Designing a nanobody against a Brevundimonas MarR regulator

A glutamate on a helix, its negative charge offered to the binder, marks this site. The target is a MarR-family DNA-binding transcriptional regulator from Brevundimonas, possibly just one domain of it, and the binder is a nanobody. Every structure here, and every verdict that binding rises, falls or holds steady, is computed rather than measured.

Target sequence: MAYDATTGAAPRRSRRRNALLEALELFRAADPNVRLSTVLAFLYLCENEGFCISELAAASGMTLATASRASRSLIAPGAPGALAPALGLAELRPLGKVRALHLSPAGRDLRDRLDATIVQATTII

Starting nanobody: QVQLQESGGGLVQAGGSLRLSCAASGNIFSNNRMGWYRQAPGKEREFVAAILVSGRAFYADSVKGRFTISRDNAKNTVYLQMNSLKPEDTAVYYCASAARDYWGQGTQVTVSS

Backbone model:
Amino acid sequence: MAYDATTGAAPRRSRRRNALLEALELFRAADPNVRLSTVLAFLYLCENEGFCISELAAASGMTLATASRASRSLIAPGAPGALAPALGLAELRPLGKVRALHLSPAGRDLRDRLDATIVQATTII
Amino acid sequence: QVQLQESGGGLVQAGGSLRLSCAASGNIFSNNRMGWYRQAPGKEREFVAAILVSGRAFYADSVKGRFTISRDNAKNTVYLQMNSLKPEDTAVYYCASAARDYWGQGTQVTVSS
């Protein structure tokens, strides 16, 4: 039995699942009913800012409709096309002739908290 | 200063092939997702294909199976191999990095029926 008597917790190797749980709790704190597609869309955006919606769909394997809904759930409440509850974790910005998703200040804060939880030096995707 | 230069466009018959090239400066190319976009007259610029630094590629549904994106990191160059071309593929094709701060003049692809 791998038990760390110093902290009352299992050794760090067996605690990798706790990092995943803690990361998911950060999303649940933002929206108790958050959809997995919204979580994935945010994480894809963290790895590669500047996705247009069709590009996000292609990268993630989501349908265009799913990527659109996930994107609209990530932008600010009251922004054009926002789908409640809109989390304010992303922004749609014009970038030449396309509109592209970028992290908002709140989105960057969440990304930084996730990095601290998981492994800052290693990209997941 | 030219930071992205597209080439390889031209006139081709339906069913034909073309290979586009994009030479990029190192600061634009290195450690960045590279992509191809296109714009037909009177339409919005649309995503065509992208390739990650890792070599993972992904495509718009309209070109999947017909187009292949690749990159040569030693030459700071990205390619788009376009096969089985259709008149609907007629557009100006643009290369861009993830930041999309820079767009070149593009290269015209015209597919005649």
């Amino acid at each position: 039995m791998a038990y760390d008597a110093t902290t009352g917790a299992a050794p760090r190797r067996s605690r990798r699942r706790n990092a995943l749980l803690e990361a998911l709790e950060l999303f649940r704190a933002a929206d108790p009913n958050v959809r997995l597609s919204t979580v994935l869309a945010f994480l894809y955006l963290c790895e590669n800012e500047g996705f247009c919606i069709s590009e996000l769909a292609a990268a993630s394997g989501m349908t265009l409709a799913t990527a659109s809904r996930a994107s609209r759930s990530l932008i600010a409440p009251g922004a054009p096309g926002a789908l409640a509850p809109a989390l304010g974790l992303a922004e749609l910005r014009p970038l030449g002739k396309v509109r592209a998703l970028h992290l908002s200040p709140a989105g960057r804060d969440l990304r930084d908290r996730l990095d601290a939880t998981i492994v800052q030096a290693t990209t997941i995707i | 200063q030219v930071q992205l230069q597209e080439s390889g466009g031209g006139l081709v018959q339906a069913g034909g092939s073309l290979r586009l090239s994009c030479a990029a400066s190192g600061n634009i190319f290195s450690n960045n997702r590279m992509g191809w976009y296109r714009q037909a007259p009177g339409k919005e610029r649309e995503f065509v294909a992208a390739i990650l630094v890792s070599g993972r590629a992904f495509y718009a549904d309209s070109v999947k199976g017909r187009f292949t994106i690749s990159r040569d990191n030693a030459k700071n160059t990205v390619y788009l191999q376009m096969n089985s071309l259709k008149p609907e593929d007629t557009a100006v094709y643009y290369c861009a990095s993830a930041a999309r701060d820079y767009w070149g003049q593009g290269t015209q692809v015209t597919v005649s029926s």

Numbering runs sequentially along each chain, not by an antibody scheme. The glutamate is target Glu55. In the starting model it forms salt bridges with binder Arg33 and Arg100 and a hydrogen bond with binder Tyr37. Binder Phe47 and Phe58 lie against its helix, while binder Arg45 rests on target Lys97 and Val98. All substitutions are in the binder, and each mutant is built on and compared with the running best, initially the starting design.

1. Q: Would A98H disrupt binding to the target? A: Yes, predicted binding falls. Binder Ala98, in CDR3, only grazes target Glu49 and Gly50. With histidine, the complex cannot be modelled reliably. A rigid, polar ring may fit poorly beside this target loop, though there are no new contacts to confirm that.

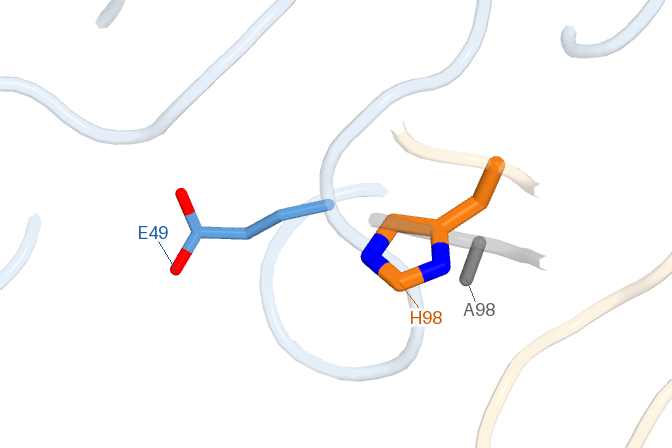
A98H near target Glu49, with the old side chain gray, the new one orange and target residues blue. Throughout, dashed lines are the polar contacts of just the one model drawn; the text follows the consensus of the predictions, so the two can differ.

2. Q: Do R56F and R100Q together reduce how well the binder holds on? A: Yes, the predicted hold is greatly reduced. Binder Arg56, in CDR2, hydrogen-bonds to the backbone of target Ala59. Arg100, in CDR3, bonds to the backbone of target Gly50 and pairs with Glu55. Both positive charges go and no trustworthy pose remains, but the pair cannot tell us which substitution is responsible.

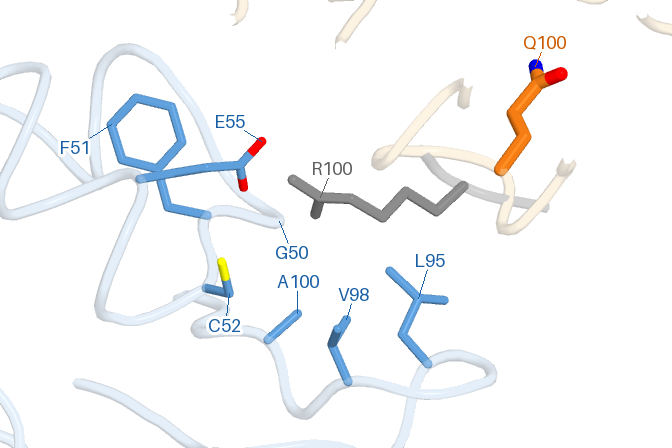
R100Q with target Gly50, Glu55 and Leu95.

3. Q: Might R33G make this a weaker binder? A: Yes, far weaker in the prediction. Binder Arg33, in CDR1, hydrogen-bonds to target Asn48 and the Glu49 backbone, lies against Asn48 and Phe51, and forms a salt bridge with Glu55. Glycine has no side chain for any of this, and the binder's placement becomes uncertain. The arginine appears to tie the target's loop and helix to the binder.

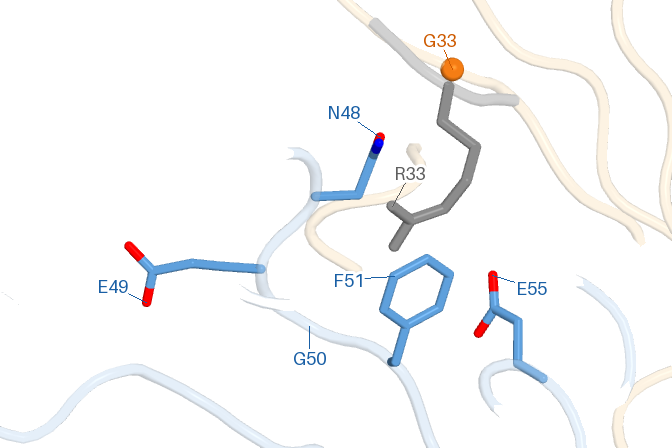
R33G laid onto the earlier pose, with target Asn48, Glu49, Phe51 and Glu55.

4. Q: Would R33P with R56V disrupt binding? A: Yes, computed binding drops sharply, with no dependable pose. Proline cannot supply binder Arg33's charge or hydrogen bonds, and valine's side chain cannot bond to target Ala59 as Arg56 does. Either loss could account for the result.

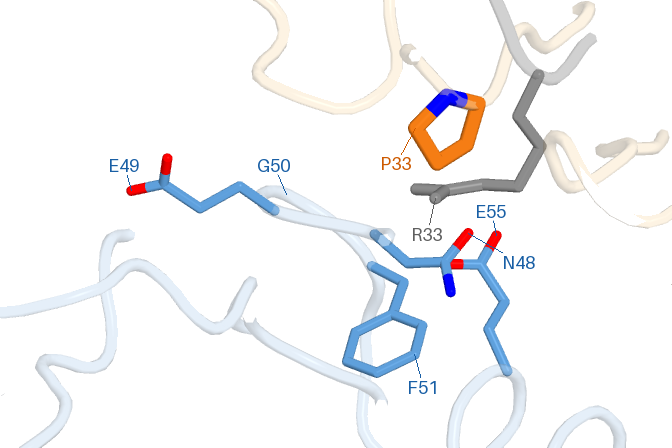
R33P with target Asn48, Phe51 and Glu55.

5. Q: Does R33Y loosen the binder's hold? A: Yes, the modelled hold is much looser, and the pose is unresolved. Tyrosine could in principle lie against target Phe51 and donate a hydrogen bond, but it cannot form a salt bridge with Glu55. Bulk and a hydroxyl seem to be poor replacements for arginine's charged, branching tip.

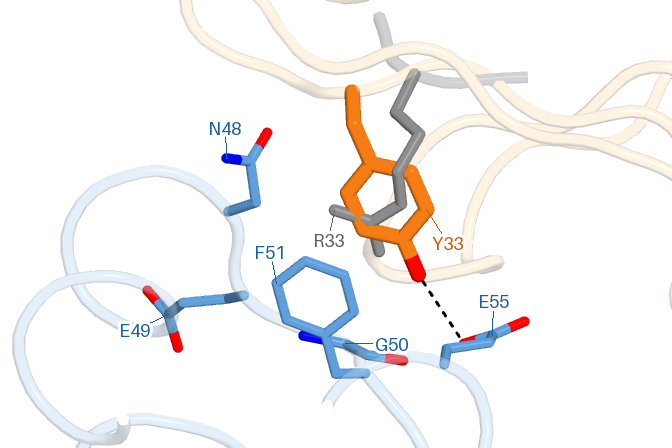
R33Y with target Asn48, Phe51 and Glu55.

6. Q: Can you tell whether R56Q makes a weaker binder? A: It is predicted to be far weaker. Binder Arg56 hydrogen-bonds to the backbone of target Ala59, and with glutamine no convincing complex emerges. Glutamine can donate hydrogen bonds too, so arginine's greater reach or its charge probably matters here.

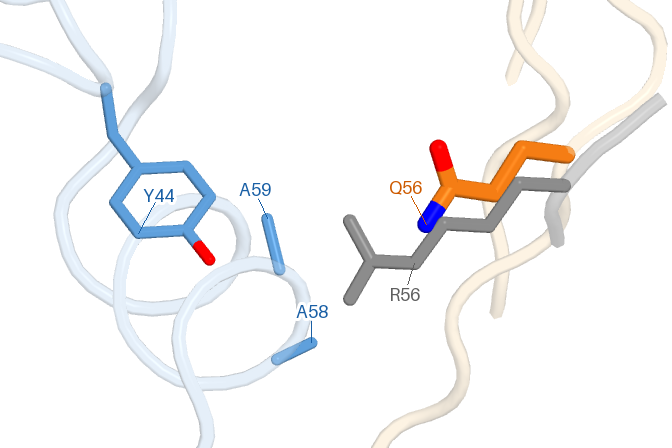
R56Q with target Tyr44, Ala58 and Ala59.

7. Q: Would R33F and F58T disrupt binding? A: Yes, severely, according to the prediction, which settles on no firm pose. Phenylalanine lacks binder Arg33's polar tip. Threonine is much smaller than binder Phe58, whose CDR2 ring covers target Phe51, Glu55, Ala58 and Ala59. Losing that cover may hurt, but it is not tested separately.

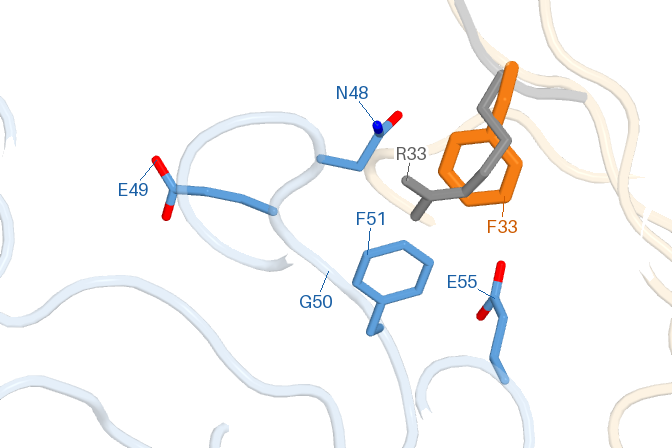
R33F laid onto the earlier pose, with target Asn48, Phe51 and Glu55.

8. Q: Does A99P reduce the binder's hold? A: No, the predicted hold becomes firmer. Binder Ala99, in CDR3, brushes target Leu95, and proline brushes both Leu95 and His102. Elsewhere, binder framework residue Trp103 comes to rest against target Val98. Proline restricts the backbone, so it may help by shaping the loop more than by touching the target. A99P joins the running best.

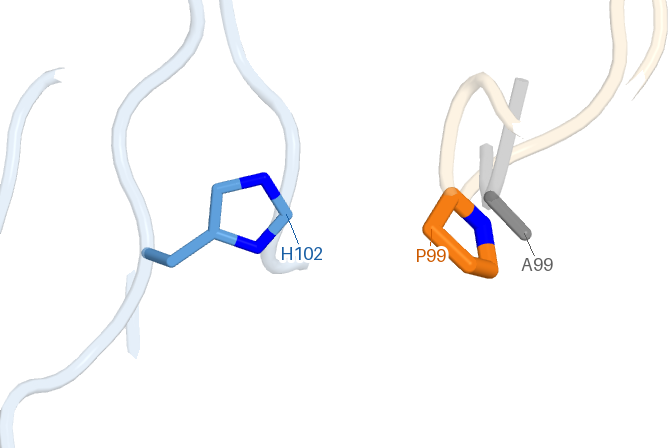
A99P near target His102.

9. Q: Might A50K make a weaker binder? A: Yes, a much weaker one by computation. Binder Ala50, in CDR2, just reaches target Glu55. Lysine might seem a natural partner for that acid, yet the mutant cannot be placed with confidence. With Arg33 and Tyr37 already engaging Glu55, there may be no room for a long side chain.

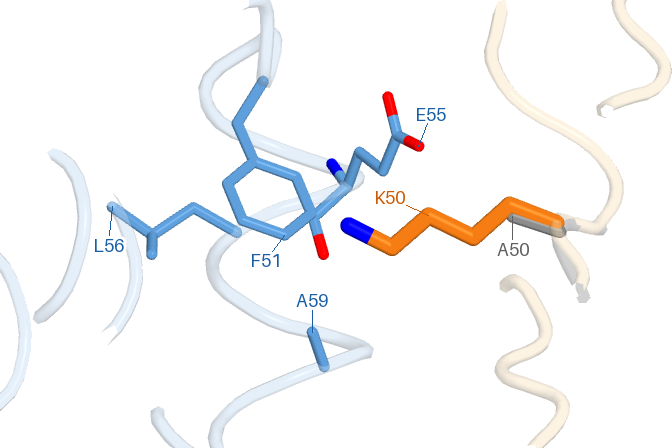
A50K laid onto the earlier pose, with target Phe51, Glu55 and Ala59.

10. Q: Would R33H with R56L disrupt binding? A: Yes, predicted binding suffers heavily and the pose is unreliable. Histidine is shorter than arginine and mostly neutral, so it is unlikely to span target Asn48 and Glu55. Leucine offers no side-chain hydrogen bond to target Ala59. Their separate costs are unknown.

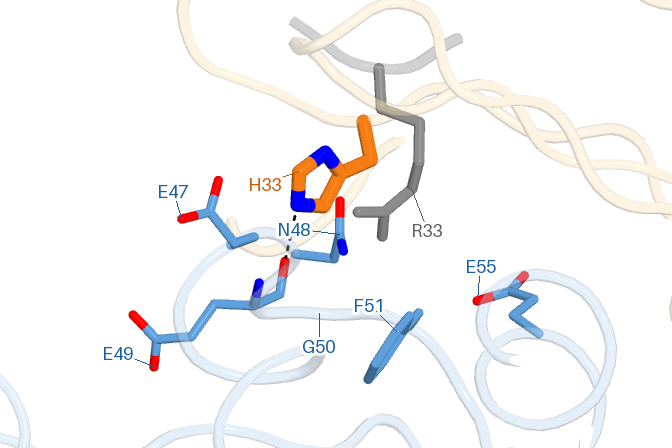
R33H with target Asn48, Glu49, Phe51 and Glu55.

11. Q: Do R100K and D101G weaken the hold? A: No, it is predicted to tighten. In the running best, binder Arg100 no longer has its original bonds to target Gly50 and Glu55. It and its CDR3 neighbor Asp101 merely skim target Leu95, as do their replacements, while binder Arg33 loses its close fit against Asn48. These contacts do not explain the gain. Removing an acid or freeing the backbone might help, but neither substitution is isolated. Both are carried forward.

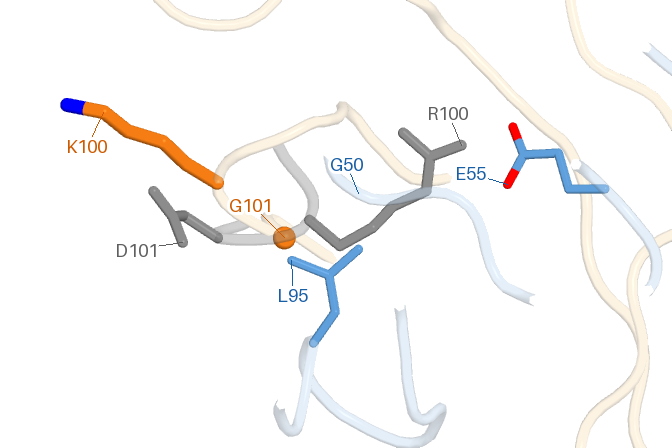
R100K and D101G with target Gly50, Glu55 and Leu95.

12. Q: Would you expect A98M to make a weaker binder? A: Not weaker; the model makes it stronger. Binder Ala98 by now has no consistent target contact, whereas methionine settles against target Leu95. A flexible, nonpolar chain plausibly reaches and suits this leucine in a way that histidine, tried on the starting design, may not. A98M enters the running best.

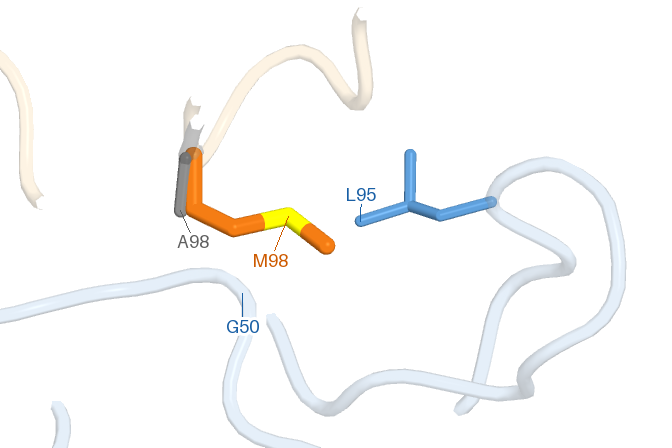
A98M with target Gly50 and Leu95.

13. Q: Would R33G disrupt binding now that CDR3 has changed? A: Yes, the predicted loss is again large. Binder Arg33 here bonds to target Asn48 and the Glu49 and Gly50 backbone, lies against Phe51 and pairs with Glu55. Glycine keeps only a faint touch on Asn48, and the binder shifts. Its Leu52, Met98 and Pro99 find target Asn48, Phe51 and His102 respectively, but its Arg45 leaves Lys97 and Val98, and its Phe47 leaves Ala58. The new contacts apparently cannot compensate.

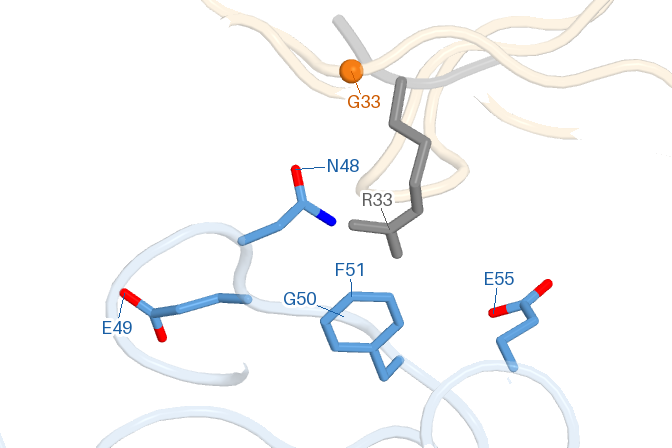
R33G with target Asn48, Glu49, Gly50, Phe51 and Glu55.

14. Q: Does A50Y reduce the binder's hold? A: Yes, the computed hold falls steeply. Binder Ala50's light contact with target Glu55 gives way to a complex with no credible pose. Tyrosine and lysine differ in chemistry but are both large, which points to crowding as the shared problem.

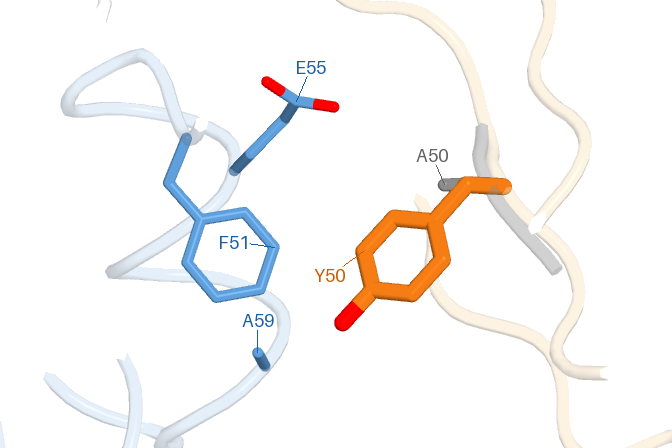
A50Y with target Phe51, Glu55 and Ala59.

15. Q: Might R33E and L52Y make a weaker binder? A: Yes, far weaker as modelled, and the placement is uncertain. Glutamate puts a negative charge where binder Arg33 meets target Glu55, so repulsion is likely. Binder Leu52, in CDR2, only grazes target Asn48, and the effect of tyrosine there cannot be separated from the charge reversal.

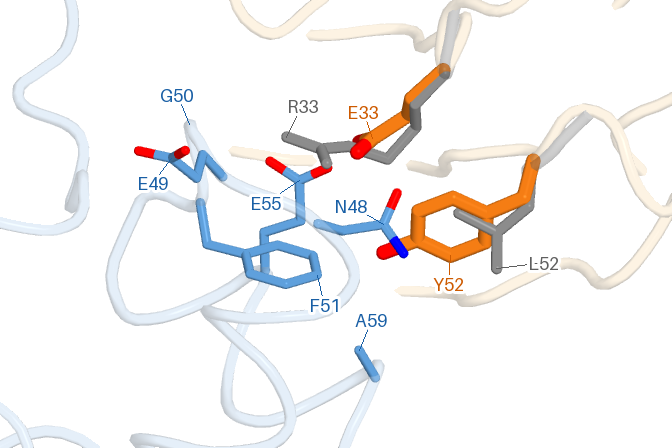
R33E and L52Y laid onto the earlier pose, with target Asn48, Phe51 and Glu55.

16. Q: Would P99Y disrupt binding? A: Yes, predicted binding declines. Binder Pro99 now sits against target Glu49. Tyrosine does the same, and binder Met98 even gains a contact with target Val98, so the contacts do not explain the decline. Since proline also outperforms alanine, its backbone restraint may be what counts.

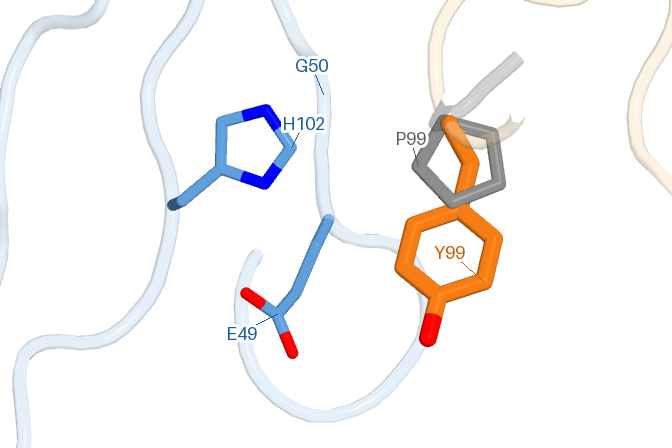
P99Y with target Glu49, Gly50 and His102.

17. Q: Do S30R and M98G loosen the hold? A: Yes, the predicted hold is looser. Binder position 30, in CDR1, makes no lasting target contact as either serine or arginine. Glycine at 98 scarcely reaches target Leu95, although binder Arg33 regains its fit against Asn48. Losing methionine's nonpolar contact is the likelier cause, but S30R may contribute.

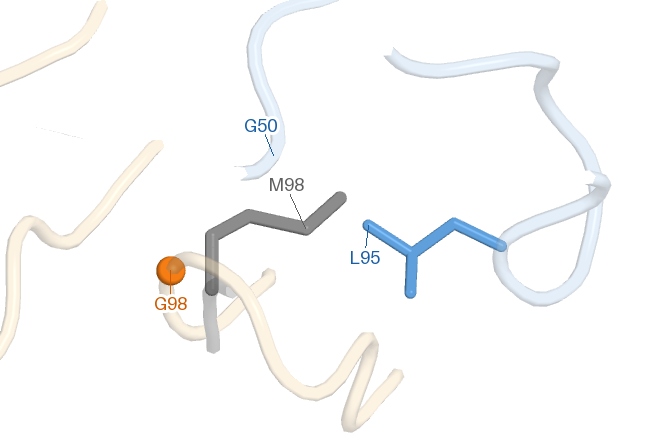
M98G with target Gly50 and Leu95.

The best design overall is mutant 12, which carries A98M, A99P, R100K and D101G, all in CDR3. It is predicted to bind far better than the starting design, although its modelled interface is only moderately confident.

Final nanobody: QVQLQESGGGLVQAGGSLRLSCAASGNIFSNNRMGWYRQAPGKEREFVAAILVSGRAFYADSVKGRFTISRDNAKNTVYLQMNSLKPEDTAVYYCASMPKGYWGQGTQVTVSS

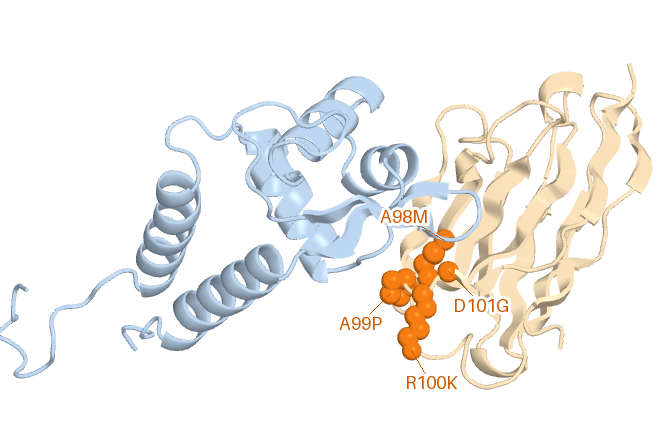
The whole final complex, with the target pale blue, the binder pale orange and the side chains that differ from the start as orange spheres.

What does this target want from a binder? The predictions favor arginine at binder position 33, pairing with target Glu55 while bonding to the loop from Asn48 to Gly50, and arginine at 56, reaching the Ala59 backbone. Around them, binder Tyr37 bonds to Glu55, Phe47 and Phe58 cover the helix, and Arg45 rests on target Lys97 and Val98. Binder Trp103 also meets Val98 and bonds to the Leu95 backbone. These supporting residues appear in the final model, but none is tested alone.

In CDR3, the predictions favor a flexible nonpolar side chain at 98, against target Leu95, and proline at 99, against target Glu49. Lys100 and Gly101 are supported only as a pair. The things to avoid, on this computed evidence, are giving up Arg33 or Arg56, putting a large side chain at 50 beside target Glu55, and placing histidine at 98 or tyrosine at 99.